A tryptophan in a loop of the target, a bacterial cupin domain-containing protein, marked one part of a site that extended onto neighbouring strands. Against this surface lay a helical minibinder of 79 residues. All structures and binding effects described here came from computation, not from experiment.

Target sequence: MEITRNGSQASQPGPADWFTGKTQIDPLFGPHEPARAAGARVTFEPGARTAWHTHPLGQTLIVTAGLGWVQIWGEPIEEIRTGDVVWFPPGVKHWHGAAPSEAMTHIAIQEALDGKVVEWLEHVTDEQYAK

Starting binder: RSAAEERKERARERFIRRFPEQFLEAWRAAERRGRDPDEAVAELGRAYRLYLAYLGFSDDEVAEIYDRAYELFLERLRR

Modelled complex:
């Protein structure tokens, strides 16, 4: 059994290379072979978001606080709220972040395939970040 | 080299500069509190590896970034 106490690890910023606005990443757990899942908690200030990206084995988000926005490429932005669970299928281009009006925190869970967990694409522009 | 590879390389350089300072702070904070500073740095190092993996660095890239940052931390600690 492993217990990682909440708040025991220093938070790290989401780097501007792959995030817009102020964000915070708290790693939660890594893979325990033969299990492959890894998780982080990510907090977005209002207007903050990821770049467009894909996950080779998909990604689950669990919203723990606030109001988030998510979008699949070519589809409308959808709102997500505390308690909502989001599934992005493998290879689907998407982004997620906070709404303009409210911060958002979610847990993200994903798996690596052949050592690759994510493919980062372009930043989400202010024009794209609009409903 | 692509724009995506250039972004990853710039991020890598920033981590190699930032992590040694955070290691040194953790080491010195542990000493002031009478705690094992090696264990404090090891805990922080495990968190960094998970953070880098989340960002999409491979196991080899994570190891290389960590090793370079840890060597720089040791150099600063000896001064």
């Amino acid at each position: 059994m492993e217990i990682t106490r909440n708040g025991s690890q220093a938070s790290q910023p989401g780097p501007a290379d792959w995030f817009t606005g102020k964000t915070q990443i708290d790693p939660l757990f890594g893979p325990h072979e033969p299990a492959r899942a890894a998780g982080a908690r990510v907090t977005f200030e209002p207007g903050a978001r990821t770049a467009w990206h894909t996950h080779p084995l998909g990604q689950t988000l669990i919203v723990t606080a606030g109001l988030g926005w998510v979008q699949i490429w070519g589809e409308p932005i959808e709102e997500i709220r505390t308690g909502d669970v989001v599934w992005f299928p493998p290879g689907v281009k998407h982004w997620h972040g906070a709404a303009p009006s409210e911060a958002m925190t979610h847990i993200a869970i994903q798996e690596a395939l052949d050592g690759k967990v994510v493919e980062w694409l372009e930043h989400v522009t202010d024009e794209q970040y609009a409903k | 080299r692509s724009a995506a590879e250039e972004r990853k390389e710039r991020a890598r350089e920033r981590f190699i500069r930032r992590f040694p300072e955070q290691f040194l702070e953790a080491w010195r904070a542990a000493e002031r509190r009478g705690r094992d500073p090696d264990e404090a740095v090891a805990e922080l190092g495990r968190a960094y590896r998970l953070y880098l993996a989340y960002l999409g660095f491979s196991d080899d890239e994570v190891a290389e970034i960590y090793d370079r940052a840890y060597e720089l931390f040791l150099e600063r600690l000896r001064r």

The binder's first helix followed the target loop from Q12 to W18, while its second reached the strand residues I25, P27 and A40. Each candidate was made from the template, the best design so far, and judged against it.

R18Q with Y48P ranked far worse than the starting design. Binder R18 had hydrogen-bonded to target Q12 and lain against P13, while binder Y48 also rested on Q12. The candidate could not be placed reliably, so its contacts were unknown. Proline lacks the amide hydrogen that a helix needs and may have distorted the second helix.

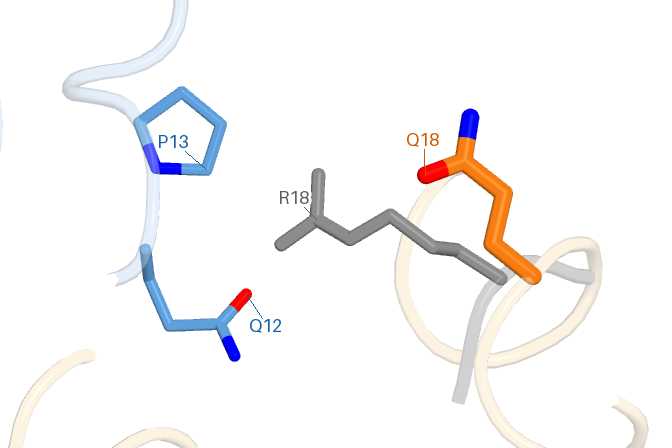
R18Q overlaid on the template's pose near target Q12 and P13, with the old side chain gray, the new one orange and target residues blue. Dashes in these pictures mark polar contacts in a single prediction; only those that persist from model to model count as bonds in the text.

K8V and Y54K together came out far behind in the prediction. In the template, binder K8 leaned on target W18, and binder Y54 covered target I25, A40 and Q110. No dependable binding mode emerged, plausibly because a charged lysine is costly to bury on a largely nonpolar patch.

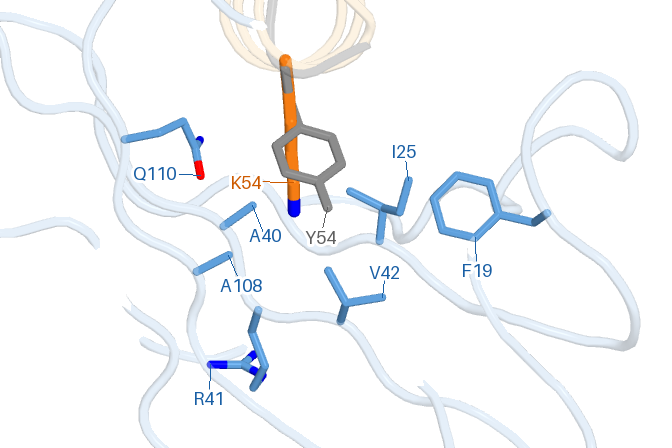
Y54K superimposed on the template's pose, among target I25, A40 and Q110.

The candidate with F19S, L50F and A53I was inferior by the score. Binder F50 touched target F29 and G30 instead of P27 and F29, binder I53 reached target P31, and binder S19 gave up a faint contact with target Q12. The hydrogen bond from binder R18 to Q12 also went, as did packing on target Q9 and Q110. Added bulk may have shifted the second helix.

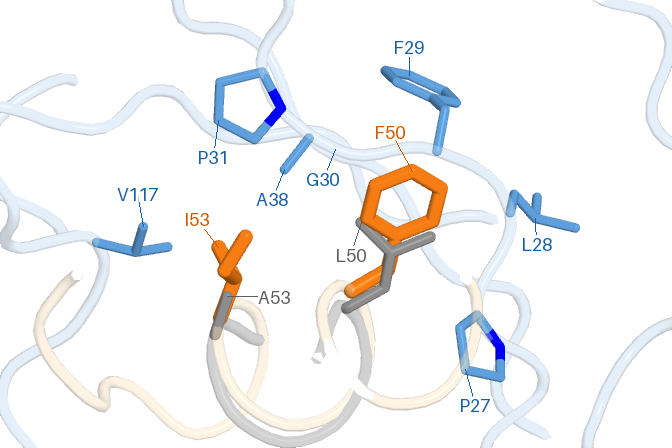
L50F and A53I beside target P27, F29, G30 and P31.

Combining K8R, L55M and G56Q was predicted to be very harmful. Binder L55 had nestled against target P15 and W18, its backbone hydrogen-bonded to W120, while binder G56 grazed target V117 and V118. The new interface was too uncertain to read. Glycine permits turns that other residues resist, so its loss may have mattered, as may the changes around W18.

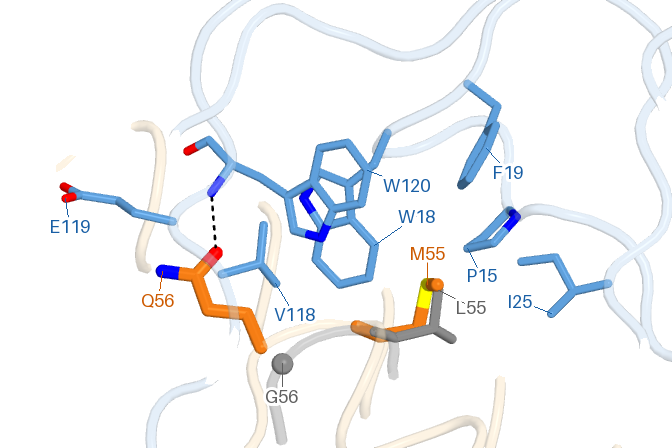
L55M and G56Q near target P15, W18, V118 and W120.

A47S, Y51N and A53I gave what was expected to be a much weaker binder. Binder A47 had touched target Q9, and binder Y51 had spanned target Q12 and I25 while hydrogen-bonding to the P13 backbone. No credible pose remained. A short, polar asparagine probably could not cover I25 as the ring had.

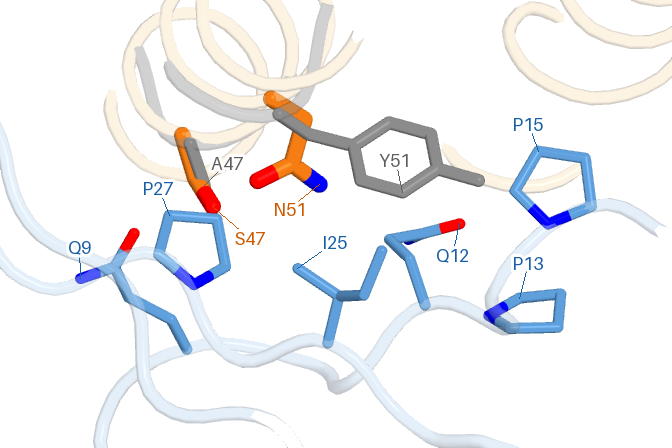
Y51N and A47S laid onto the template's pose, with target Q9, Q12, P13 and I25.

With F19Q, Y48L and L55R, the design ranked far worse. The substitutions removed the binder's aromatic rings beside target Q12 and put a charge where leucine had met target P15 and W18. That charge was a likely liability, although the complex was too poorly defined to confirm it.

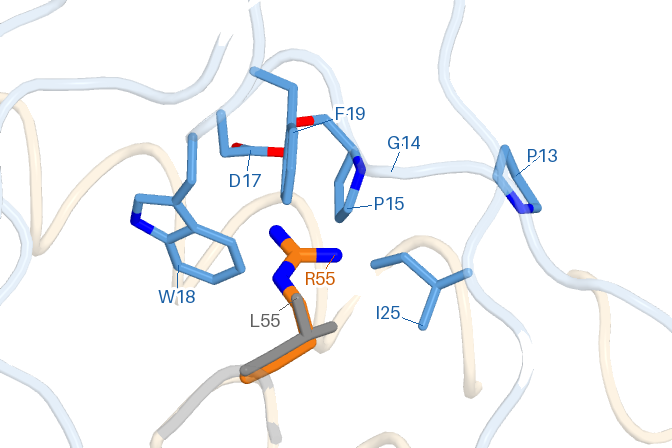
L55R overlaid on the template's pose, facing target P15, W18, F19 and I25.

A47G paired with L55F came out behind in the prediction. Binder G47 traded packing on target Q9 for a backbone hydrogen bond. Binder F55 kept the leucine's contacts and added packing on target F19, I25 and W120. These gains did not explain the result; the ring may have crowded the site, or glycine may have loosened the helix.

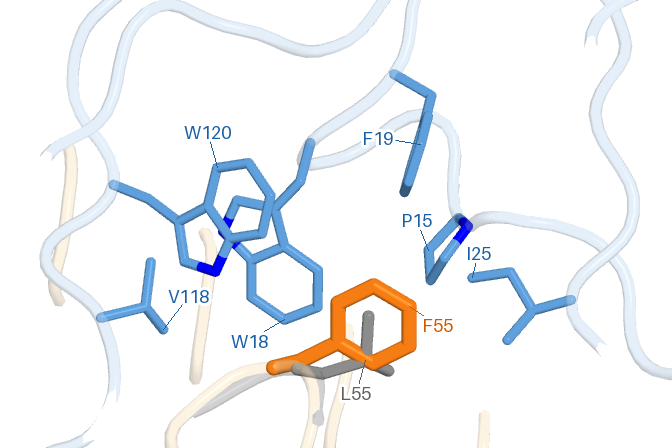
L55F among target P15, W18, F19, I25 and W120.

K8I with Y54I was predicted to be harmless, though no improvement. Binder I8 only brushed target W18, and binder I54 sat on target P27 and A40 rather than I25, A40 and Q110. Elsewhere, binder A11 gained contact with target D17, and binder Q22 lost its bond to target Q12. Position 54 seemed to accept a nonpolar side chain without a ring. Neither substitution was kept.

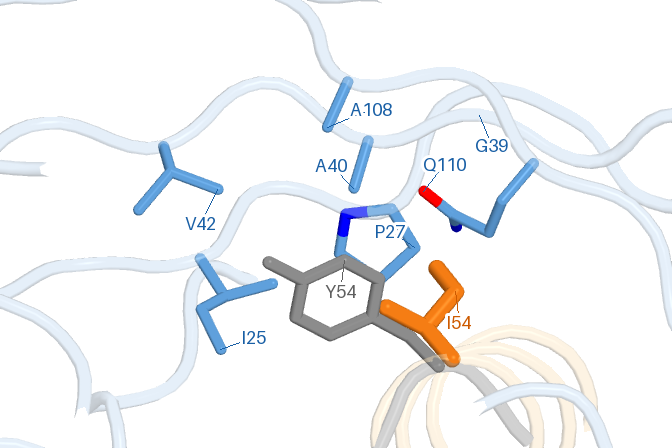
Y54I with target I25, P27, A40 and Q110.

The pair A47L and F57D was far inferior by the score. Binder A47 had fitted against target Q9, and binder F57 against target W18; afterwards the binder had no well-defined position. Aspartate is a poor partner for the face of a tryptophan, and leucine may have been too large at 47, but the two effects could not be separated.

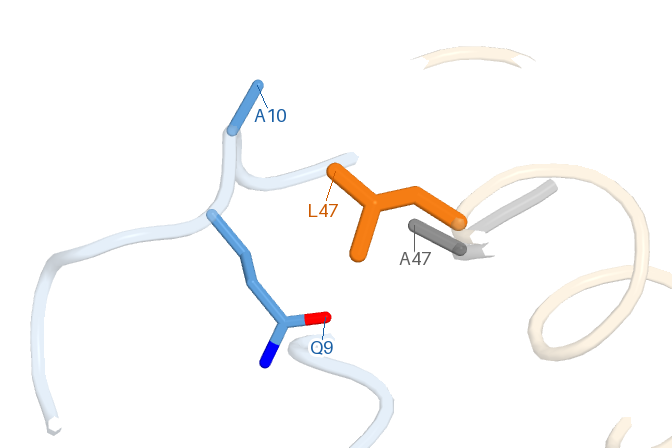
A47L next to target Q9 and A10.

R14P, F15Y and R18K, all in the first helix, ranked worse. Binder position 14 lost its salt bridge to target D17, position 18 let go of target Q12 and P13, and Y15 scarcely reached target P15. Binder R7 and K8 also lost contacts, suggesting that proline had disturbed the helix beyond its own turn.

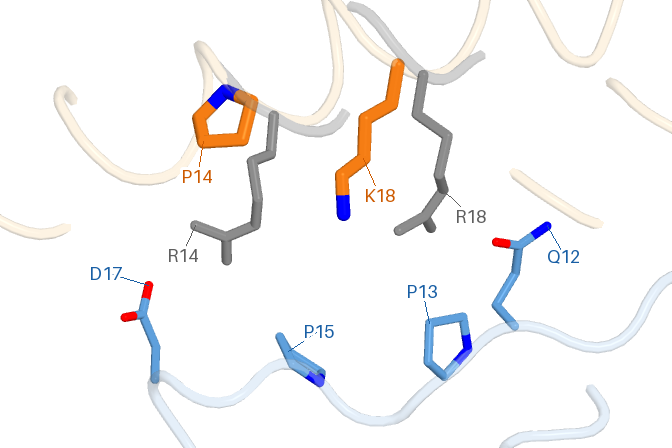
R18K and R14P along target Q12, P13, P15 and D17.

A47S with L55Y was expected to weaken binding greatly. No trustworthy arrangement replaced the old contacts with target Q9, P15, W18 and W120. Every replacement of binder L55 so far had accompanied a decline, hinting that the site suited leucine's shape, though none had been tested alone and A47S had also appeared in an earlier setback.

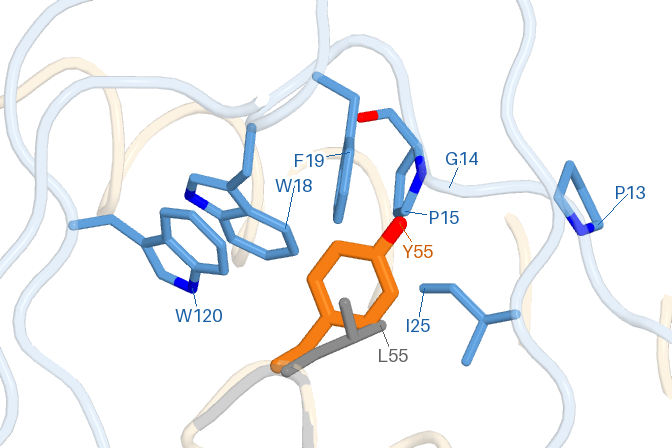
L55Y superimposed on the template's pose beside target P15, W18 and W120.

R10H, R18E and L50F came out about level with the template. Binder H10 formed a hydrogen bond to target D17, binder E18 lost the arginine's hold on target Q12 and P13, and binder F50 again moved from target P27 toward G30. The arginine at 18 thus appeared dispensable, unless the other substitutions compensated. The template was unchanged.

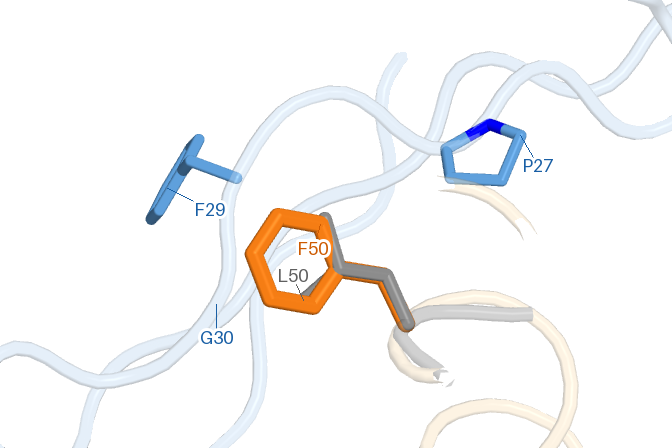
L50F against target P27, F29 and G30.

K8T together with A11V was predicted to be harmful. Binder T8 nearly lost touch with target W18, whereas binder V11 kept W18 and added target D17. The contacts offered little explanation, since K8I had withdrawn similarly in a neutral candidate. Both new residues branch at the beta carbon, which may have destabilized the helix.

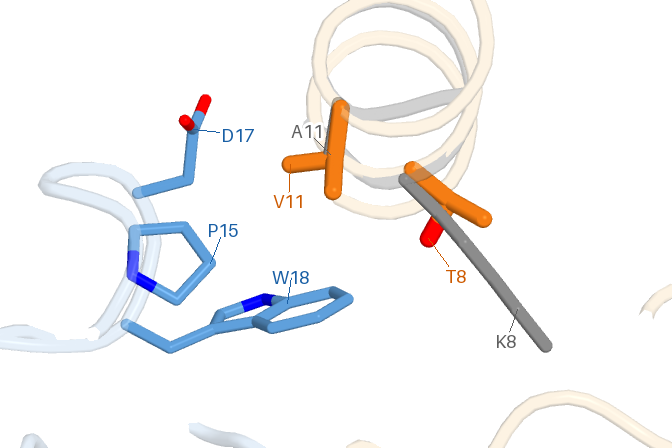
A11V and K8T near target P15, D17 and W18.

R7K, R14E and Y54F came out ahead in the prediction. Binder F54 retained target I25, A40 and Q110 and also reached V42 and A108, as though shedding the hydroxyl let the ring settle onto the nonpolar strands. Binder K7 lost the arginine's hydrogen bonds to the target backbone but lay against D17 and W18. The salt bridge to D17 passed from binder position 14 to R10. No substitution could be credited alone, and all three entered the new template.

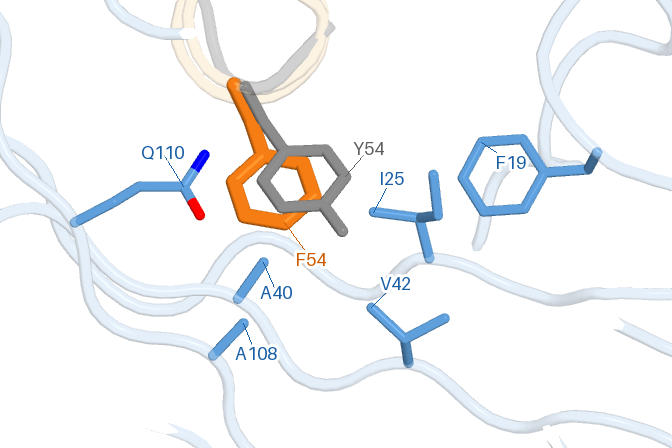
Y54F over target I25, A40, V42, A108 and Q110.

On this template, A11V, Y51F and L72R ranked about the same. Binder F51 still lay on target Q12 and I25 without the hydrogen bond to P13, suggesting that packing mattered more here than the hydroxyl. Binder V11 spread onto target P15 and D17, and binder position 72 stayed out of contact. The substitutions were not carried forward.

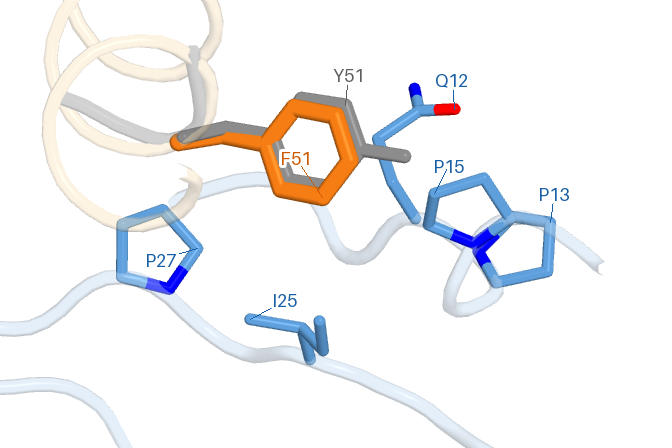
Y51F with target Q12, P13 and I25.

A11T with L50R fell far behind in the prediction. Binder T11 gained a hydrogen bond to target D17, and binder R50 formed a salt bridge with target E2 while leaving P27. Leaving P27 had been tolerated in one L50F candidate, so the contacts alone did not account for the drop. Stripping water from the new polar groups may have cost more than their bonds repaid.

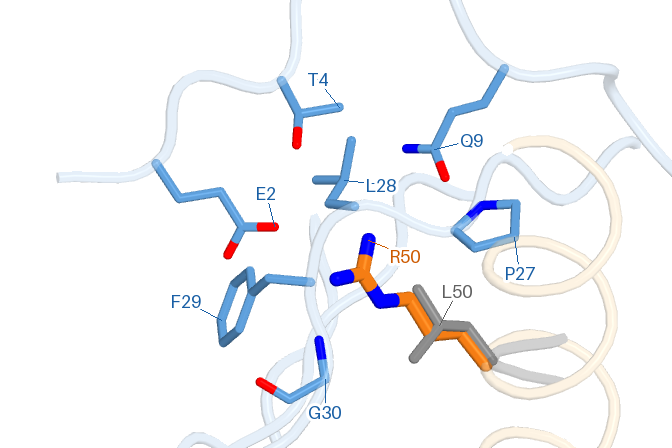
L50R amid target E2, P27, F29 and G30.

The candidate carrying F19L, F54Q and L55F was expected to be a far weaker binder. Binder Q54 gave up all the ring's packing on the target strands and made only a backbone hydrogen bond to W120, a bond that binder position 55 lost. Binder F55 again spread more widely than leucine. As with Y54K, a polar side chain seemed ill suited to the patch around target A40.

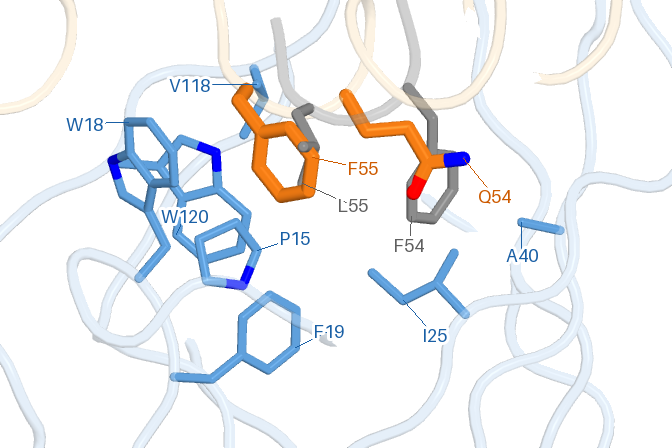
L55F and F54Q near target W18, I25, A40 and W120.

F15I and L44M were neutral by the score. Binder I15 drew back from target P15, but binder A11 and E14 closed in on that proline, perhaps making up the difference. Binder M44, like the leucine, only skimmed target A10. The template stood.

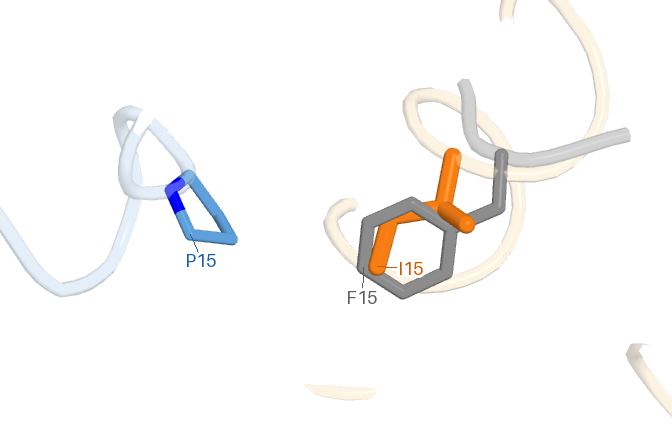
F15I beside target P15.

K7R with Y51I ranked better. Binder I51 gave up the hydrogen bond to target P13, kept Q12 and I25, and added S11 and P27. Binder R7 recovered its bond to the backbone of target L121. Meanwhile binder L50 left target F29, and binder F54 left target I25 and V42. A compact, branched side chain may have fitted better between loop and strand, though the restored arginine could equally have contributed. Both substitutions were kept.

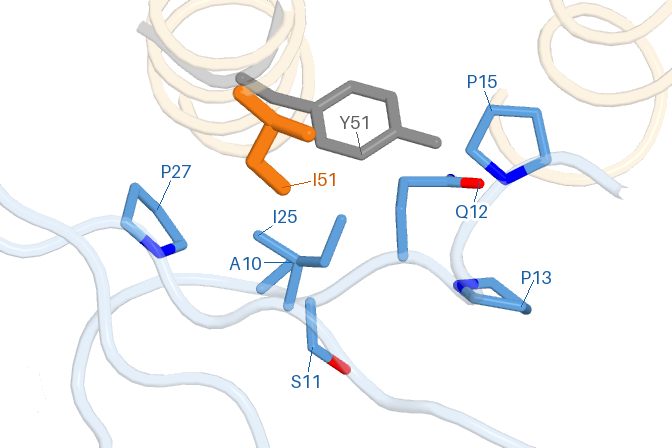
Y51I among target S11, Q12, I25 and P27.

That candidate was the best overall. It differed from the start by R14E, Y51I and Y54F, ranked far better, and had a confidently predicted interface.

Final binder: RSAAEERKERAREEFIRRFPEQFLEAWRAAERRGRDPDEAVAELGRAYRLILAFLGFSDDEVAEIYDRAYELFLERLRR

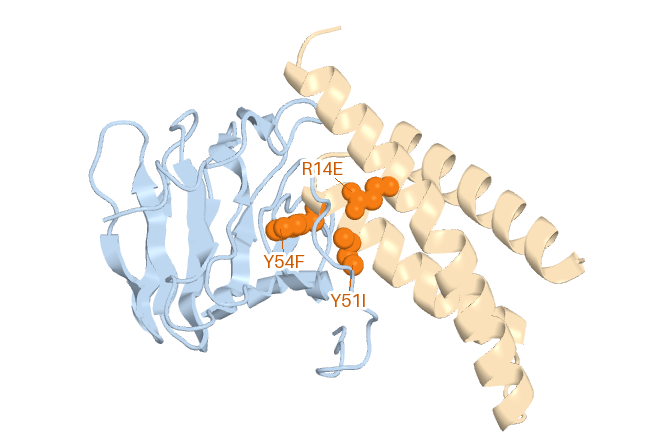
The final complex, with the target pale blue, the binder pale orange, and the R14E, Y51I and Y54F side chains as orange spheres.

For this target, the predictions favored a nonpolar core on the binder's second helix. This meant isoleucine at 51 against target I25 and P27, phenylalanine at 54 over target G39, A40, A108 and Q110, and leucine at 55 against target P15, W18, F19 and I25. Positions 51 and 54 tolerated other hydrophobic residues, whereas every candidate that replaced L55 ranked lower. Binder K8, a small A11 and the aromatic F57 completed the enclosure of target W18.

At the polar rim, the favored design used binder R7 to bond to the backbone of target L121, binder R10 to pair with target D17, and binder R18, Q22 and Y48 to hydrogen-bond with target Q12, although some rim bonds seemed replaceable. With the caution that substitutions always came in groups, the predictions argued against charged or strongly polar side chains at binder positions 50, 51, 54, 55 and 57, against replacing A47, and against proline within the helices. They favored a well-fitted nonpolar core over extra contacts alone.